The target is small ribosomal subunit protein bS20 from Chloroflexota.

Target sequence: MPSKKSHRVSVRRNLRNAPLRTKAKNLITSARTAIESNDLDNAQELVQNAVSALDKAAKKGAVHKSNASRRKSRIMTQLAEAKKGQ

Starting binder sequence: MKLSKEEARFFYRIDYLLDEAIGYFMDPPEERAKAAEKFEREVEKLIKESPLSKEEIVRLMKALSEEYKREGFPTDPGIDESFEEFIERLSQ

Structure prediction before any mutation:
């Protein structure tokens, strides 16, 4: 049977973690949009910001480290491919 | 895998949706349920709005599912089941 203590810990963890996931989500979306629009100078800055947000979220336990690493690799690869095709 | 512009757009967006939904696995059950409902709604929207054929979509979603299995990425059983059900339905 879950206790009130266990429930309160879960609520506090969600309050801490949700903003971290939302920030990472928004920055990844912004970076992806810039890459798709071939706005590569802006995309490079947004990718750097997204990587930083993913690292922070992983450090705080808001996302798994392996998933954060994969998302960073994905967005960095997308940027590199877009730069190569210019 | 070499992807066209439209294939890449779909593949990376579905990948993001899947990873986001799985990221709620440590949250309270109510929040996990909301994440699953959002995942299903957003996947349906992405499929409906895509210019890709059903066959192209199935190929990309299967490739992503195989990648998650091969790499051993953290998963959520409910989200995994929902994702595989999309693939199965589109394959008919």
């Amino acid at each position: 049977m879950p206790s009130k203590k266990s429930h309160r810990v879960s609520v506090r963890r969600n309050l801490r973690n949700a903003p971290l996931r939302t920030k990472a989500k928004n920055l990844i979306t912004s970076a992806r949009t810039a890459i798709e629009s071939n706005d590569l100078d802006n995309a490079q800055e947004l990718v750097q910001n997204a990587v930083s947000a993913l690292d922070k979220a992983a450090k705080k336990g808001a996302v798994h480290k392996s998933n954060a690493s994969r998302r960073k690799s994905r967005i960095m690869t997308q940027l590199a491919e877009a730069k190569k095709g210019q | 895998m070499k992807l066209s512009k439209e294939e890449a757009r779909f593949f990376y967006r579905i990948d993001y949706l899947l990873d986001e939904a799985i990221g709620y696995f440590m949250d309270p059950p109510e929040e996990r349920a909301k994440a699953a409902e959002k995942f299903e709604r957003e996947v349906e929207k992405l499929i409906k709005e895509s210019p890709l054929s059903k066959e192209e979509i199935v190929r990309l979603m299967k490739a992503l599912s195989e990648e998650y299995k091969r790499e051993g990425f953290p998963t959520d059983p409910g989200i995994d089941e929902s994702f595989e059900e999309f693939i199965e339905r589109l394959s008919q």

All structures and effects on binding described here are computed predictions, not measurements.

## Mutant 1: D15Q

Swapping D15 for glutamine in the binder's first helix is predicted to diminish binding. The swap removes a negative charge while keeping the side chain polar. Neither the starting design nor the mutant can be placed reliably on the target, so there are no contacts to explain the drop. The starting design remains the parent sequence.

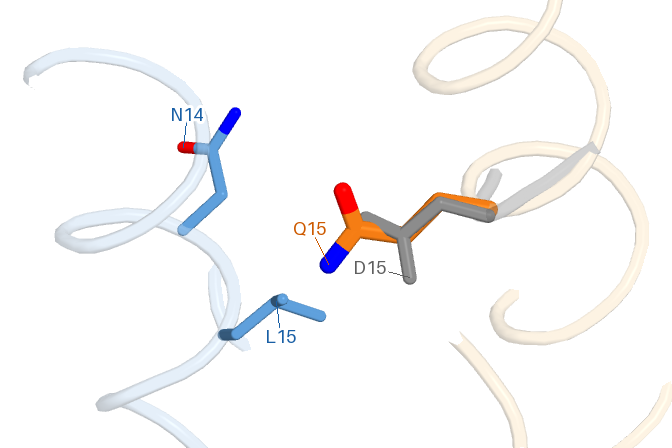
D15Q near target N14 and L15, with the old binder laid onto the new pose and the old side chain in gray, the new one in orange and target residues in blue. Each close-up shows one of several predicted models, with close polar atoms joined by dashes; the discussion ignores those that don't recur across predictions.

## Mutant 2: E67S

With E67S, in binder helix 3, computed binding is essentially unchanged. A long acidic side chain becomes a small neutral one, but the binding mode is uncertain before and after, so we learn little about the position. The parent sequence keeps E67.

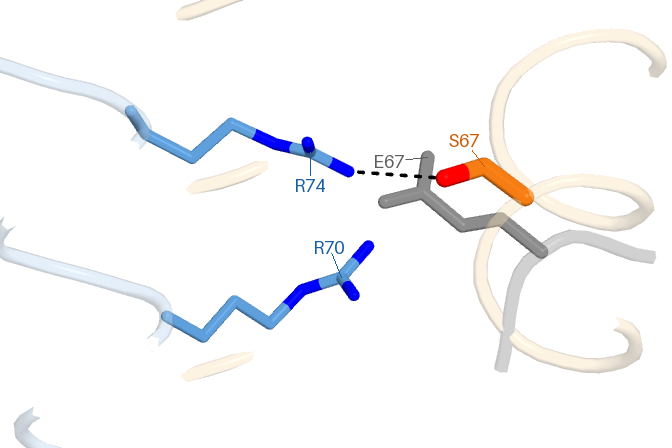
The binder's E67S swap, shown with target R70 and R74.

## Mutant 3: P28Q and E67Y

This mutant combines P28Q, in the loop after binder helix 1, with E67Y in helix 3, and it ranks worse. Losing proline could loosen the loop, while tyrosine puts a bulky ring in place of a charge. Without a trustworthy complex, or either swap made alone, we cannot say which is responsible. Both are dropped.

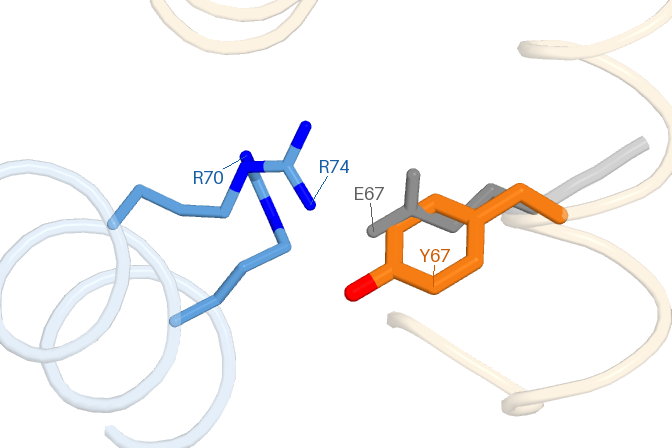
The E67Y swap, with target R70 and R74 drawn.

## Mutant 4: Y68Q

Y68Q, in binder helix 3, ranks about level with the parent sequence and is not kept. It is tempting to call the aromatic ring dispensable, but neither version docks convincingly, and a design without a settled interface may have little to lose.

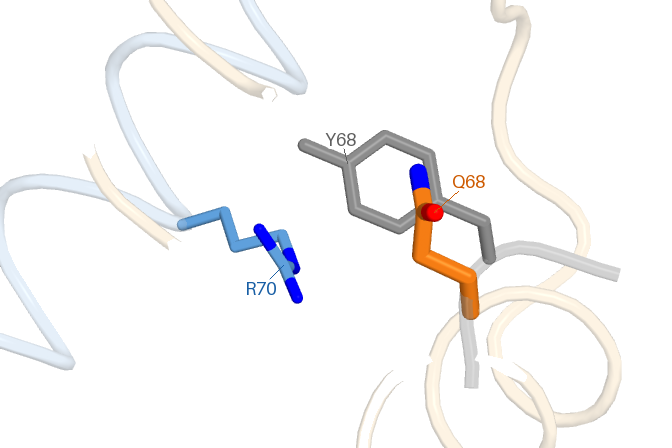
Y68Q on the binder, alongside target R70.

## Mutant 5: D27N

The modelled interaction holds steady when the binder's loop residue D27 becomes asparagine. This removes the charge and nearly preserves the shape. The binder's placement stays unresolved, so no contact can be called gained or lost, and D27 stays.

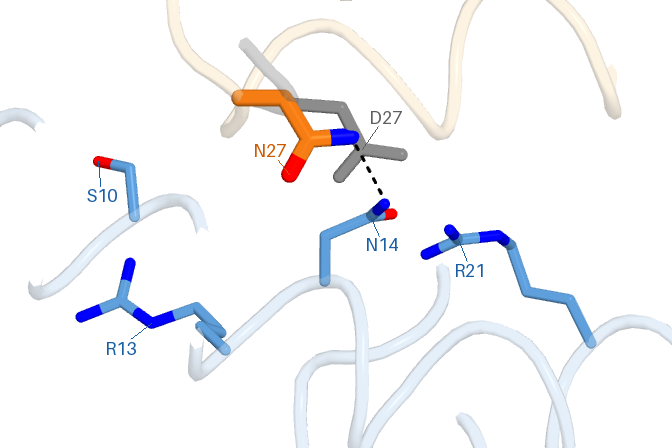
The binder's D27N swap, with target S10, R13, N14 and R21.

## Mutant 6: M26Y

The M26Y mutant, altered in the same binder loop, is predicted to bind worse. A rigid ring may be harder to accommodate than flexible methionine, though the complexes are too uncertain to show it. The parent sequence retains M26.

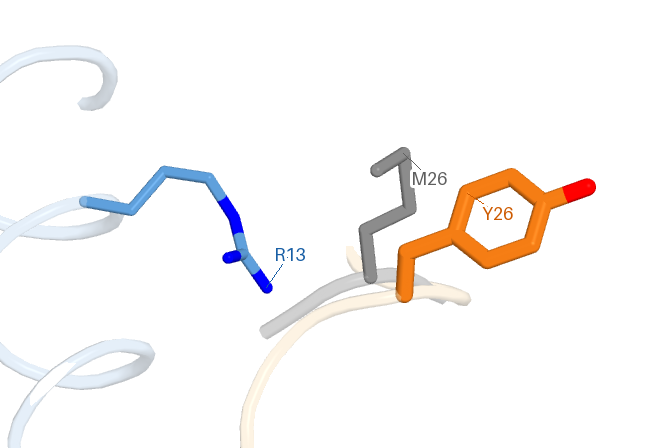
M26Y on the binder, shown with the target's R13.

## Mutant 7: F25Y

One residue earlier in the binder loop, F25Y makes no appreciable difference to predicted binding. The ring is preserved and gains only a hydroxyl, and there is still no dependable arrangement of the two chains to inspect. The swap is set aside.

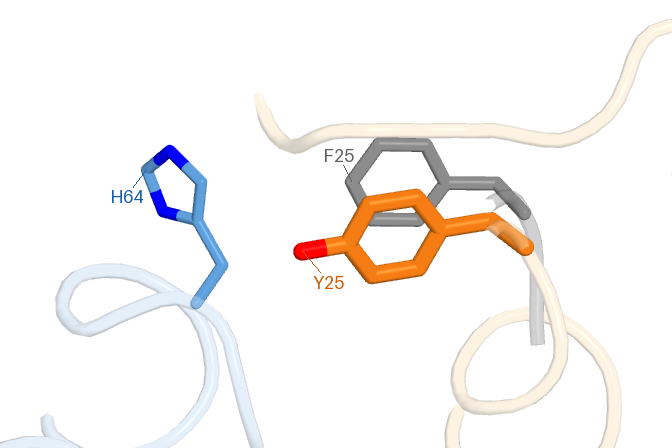
The F25Y swap, with target H64 drawn.

## Mutant 8: R13E and E31M

Computed binding goes down when R13E in binder helix 1 is paired with E31M in helix 2. One swap reverses a charge, and the other replaces an acid with a hydrophobic side chain. Their effects cannot be separated, and neither design offers reliable contacts to interpret. The parent sequence is still the starting design.

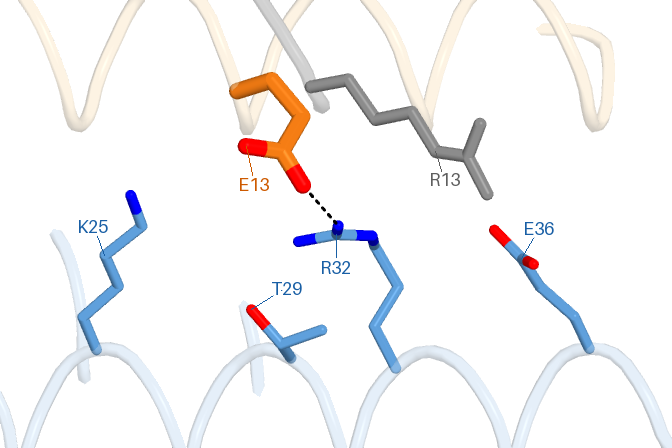
The binder's R13E swap, with target K25, T29, R32 and E36.

## Mutant 9: G23S

G23S, toward the end of binder helix 1, is predicted to boost binding. Where the glycine version has no clear binding mode, this mutant takes up a defined position, with S23 just grazing target R21, N67 and R71.

Such light contact hardly explains the gain. Glycine allows a great deal of backbone freedom and tends to destabilize helices, so a plausible reading is that serine steadies this turn and helps its neighbors meet the target. G23S is carried forward in the new parent sequence.

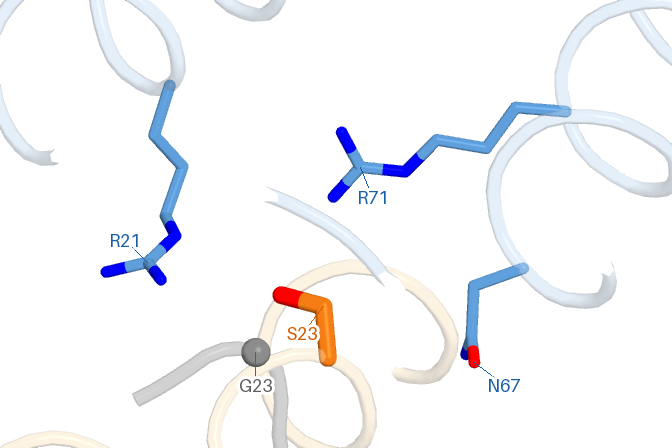
G23S on the binder, with target R21, N67 and R71.

## Mutant 10: E71W

The modelled interaction gets much weaker with E71W in binder helix 3. In the parent sequence, E71 forms a salt bridge with target R70, whereas the mutant no longer docks in any reliable way. Tryptophan cannot supply the negative charge that complements arginine, and its large ring may also fit poorly. Either could account for the loss, and E71 is retained.

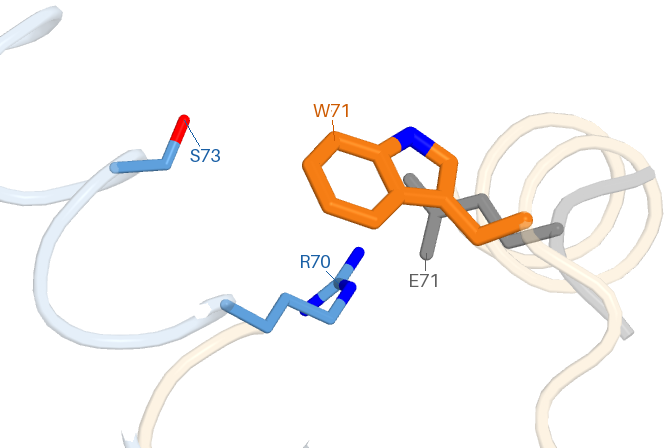
E71W laid onto the parent sequence's pose, with target R70 and S73.

## Mutant 11: Y12Q

Y12Q, in binder helix 1, ranks far worse than the parent sequence. The tyrosine lies against target R74 and Q78 and hydrogen-bonds to target E81; with glutamine, the whole placement becomes doubtful. Glutamine can make hydrogen bonds too, but it is shorter and lacks the broad, flat face that a ring offers to long arginine and glutamine side chains. Polarity alone seems insufficient, and the swap is discarded.

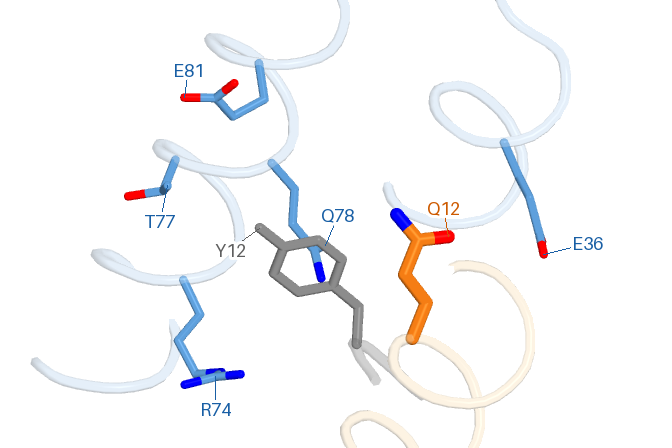
The Y12Q swap, with target E36, R74, T77, Q78 and E81.

## Mutant 12: Y12L

With leucine at the same binder position, Y12L, the design is predicted to bind far worse. Again, no credible complex replaces the one in which Y12 meets target R74, Q78 and E81. Leucine is hydrophobic and sits well in helices, so those properties do not appear to be enough either. Together, the two swaps suggest that the site favors tyrosine's reach and aromatic shape, although they do not separate the ring from its hydroxyl. Y12 stays.

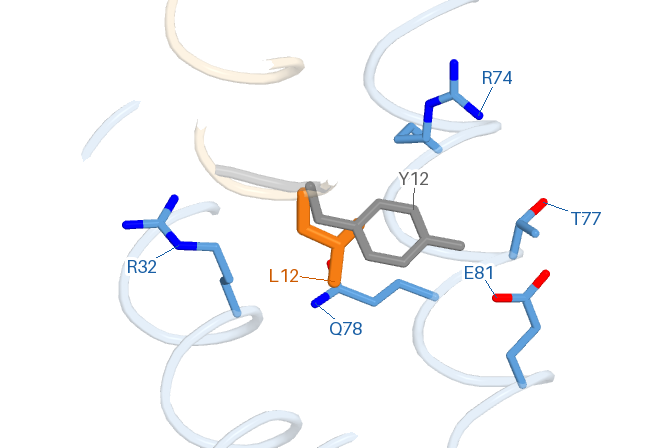
Y12L superimposed on the parent sequence's pose, with target R32, R74, T77, Q78 and E81.

## Mutant 13: R9I

Computed binding goes up with R9I, early in binder helix 1. The arginine only brushes target E36, without forming the salt bridge one might expect, whereas isoleucine rests against that residue. Farther along the helix, binder D19 gains a salt bridge with target R71.

Isoleucine may fit the nonpolar stem of the glutamate better, and shedding a positive charge may help against so basic a target. The distant salt bridge suggests that some of the benefit comes from a shift in how the helix sits. R9I joins G23S in the parent sequence.

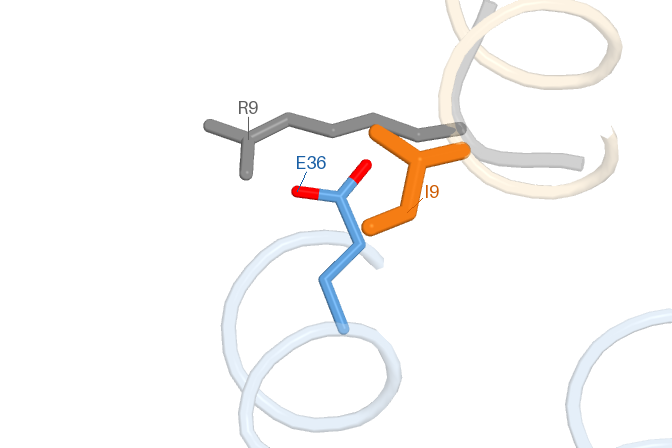
The binder's R9I swap beside target E36.

## Mutant 14: D15Q

Made in the current parent sequence, D15Q is predicted to diminish binding sharply. This time we can see what is given up: D15, on binder helix 1, forms salt bridges with target R70 and R74 and also nestles against R74. The mutant has no well-defined binding mode.

Neutral glutamine cannot balance those arginines as a carboxylate does, which probably explains the loss. The direction agrees with mutant 1, and the drop may be larger because there is now an organized interface to disrupt. D15 is kept.

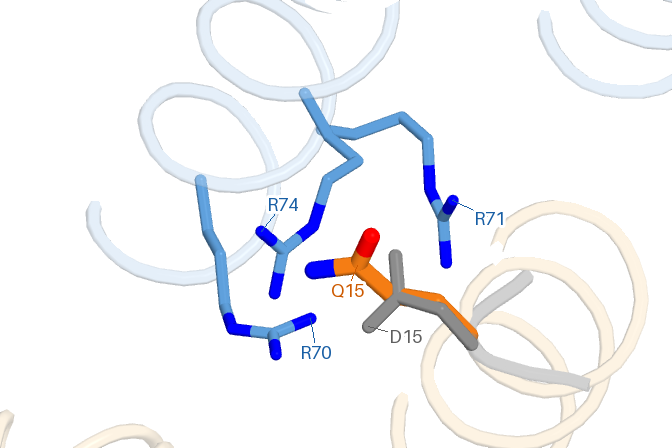
D15Q laid onto the parent sequence's pose, with target R70, R71 and R74.

## Mutant 15: D19K

D19K, one turn along binder helix 1, makes the modelled interaction far weaker. The aspartate leans on target R71 and pairs with its charge, while the lysine mutant cannot be positioned with confidence. Reversing the charge likely turns attraction into repulsion beside an arginine-rich stretch of the target. That argues against lysine without establishing that an acid is required. The parent sequence is unchanged.

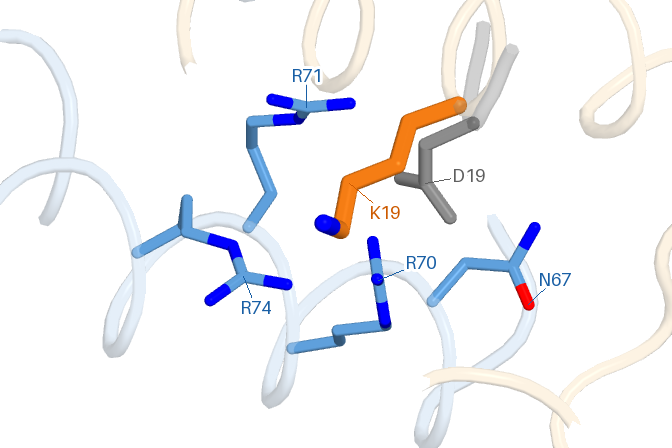
D19K superimposed on the parent sequence's pose, with target N67, R70, R71 and R74.

## Mutant 16: D19S and I22Y

Together, D19S and I22Y in binder helix 1 are predicted to boost binding greatly. S19 gives up the salt bridge with target R71 but still sits against that residue, and it gains a backbone-mediated hydrogen bond with target N67. Y22, like the isoleucine before it, makes only glancing contact with N67.

The interface also adjusts elsewhere. Binder Y16 now lies against target Q78, and binder Y24 against target R21. Meanwhile, binder Y12 loses its hydrogen bond to target E81, and binder E20 loses its salt bridge with target K25.

A small, neutral residue at position 19 may let the helix settle more favorably while avoiding the repulsion expected of lysine. However, neither swap is made alone, so the gain belongs to the pair, even though the contacts of Y22 reveal no obvious role. Both are carried forward.

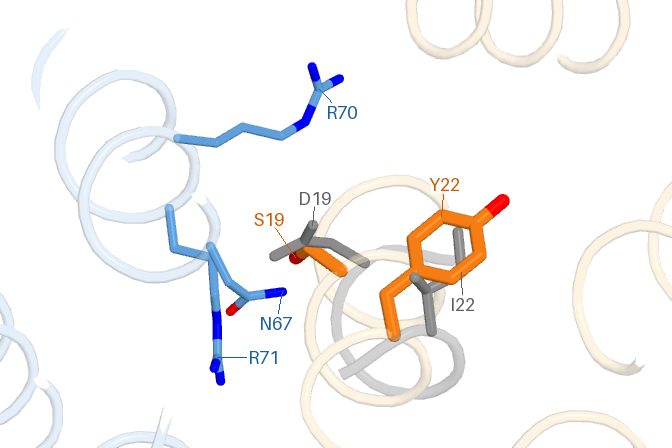
The binder's D19S and I22Y swaps, with target N67, R70 and R71.

## The best design

Mutant 16 is the best design overall. It carries R9I, D19S, I22Y and G23S, and is predicted to bind far better than the start, with a confidently modelled interface.

Final binder sequence: MKLSKEEAIFFYRIDYLLSEAYSYFMDPPEERAKAAEKFEREVEKLIKESPLSKEEIVRLMKALSEEYKREGFPTDPGIDESFEEFIERLSQ

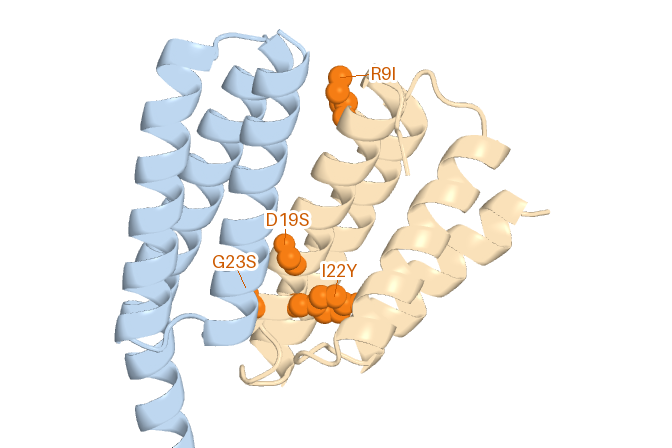
The whole final complex, with the target in pale blue, the binder in pale orange and the side chains that differ from the start as orange spheres.

## What this target wants from a binder

The predictions favor acidic side chains facing target R70 and R74. Binder D15 pairs with both and E71 with R70, and the swaps that remove either acid from a docked design greatly weaken computed binding. Binder E67 also bridges to these arginines, and Y68 hydrogen-bonds to R70. Their apparent tolerance of swaps comes only from designs with no settled interface, so it is no assurance that they can be changed freely.

Aromatic packing along binder helix 1 is the other main feature. Y12, against target R74 and Q78, is favored over both glutamine and leucine, and since the best design does without its hydrogen bond, the ring probably matters most. Binder Y16 spreads across target I28, R32, R74, I75 and Q78. Elsewhere, binder Y24 and D27 meet target R21, binder F25 and P74 meet target H64, and binder F73 covers target S66, N67 and R70, although these roles rest on the modelled structure alone.

Around that framework, the predictions favor isoleucine over arginine at binder position 9, serine over glycine at 23, and serine at 19 together with tyrosine at 22. They argue against a positive charge at 19, losing the acids at 15 and 71, and removing the ring at 12. Not every salt bridge needs preserving: the best-ranked design gives some up while keeping those to target R70 and R74.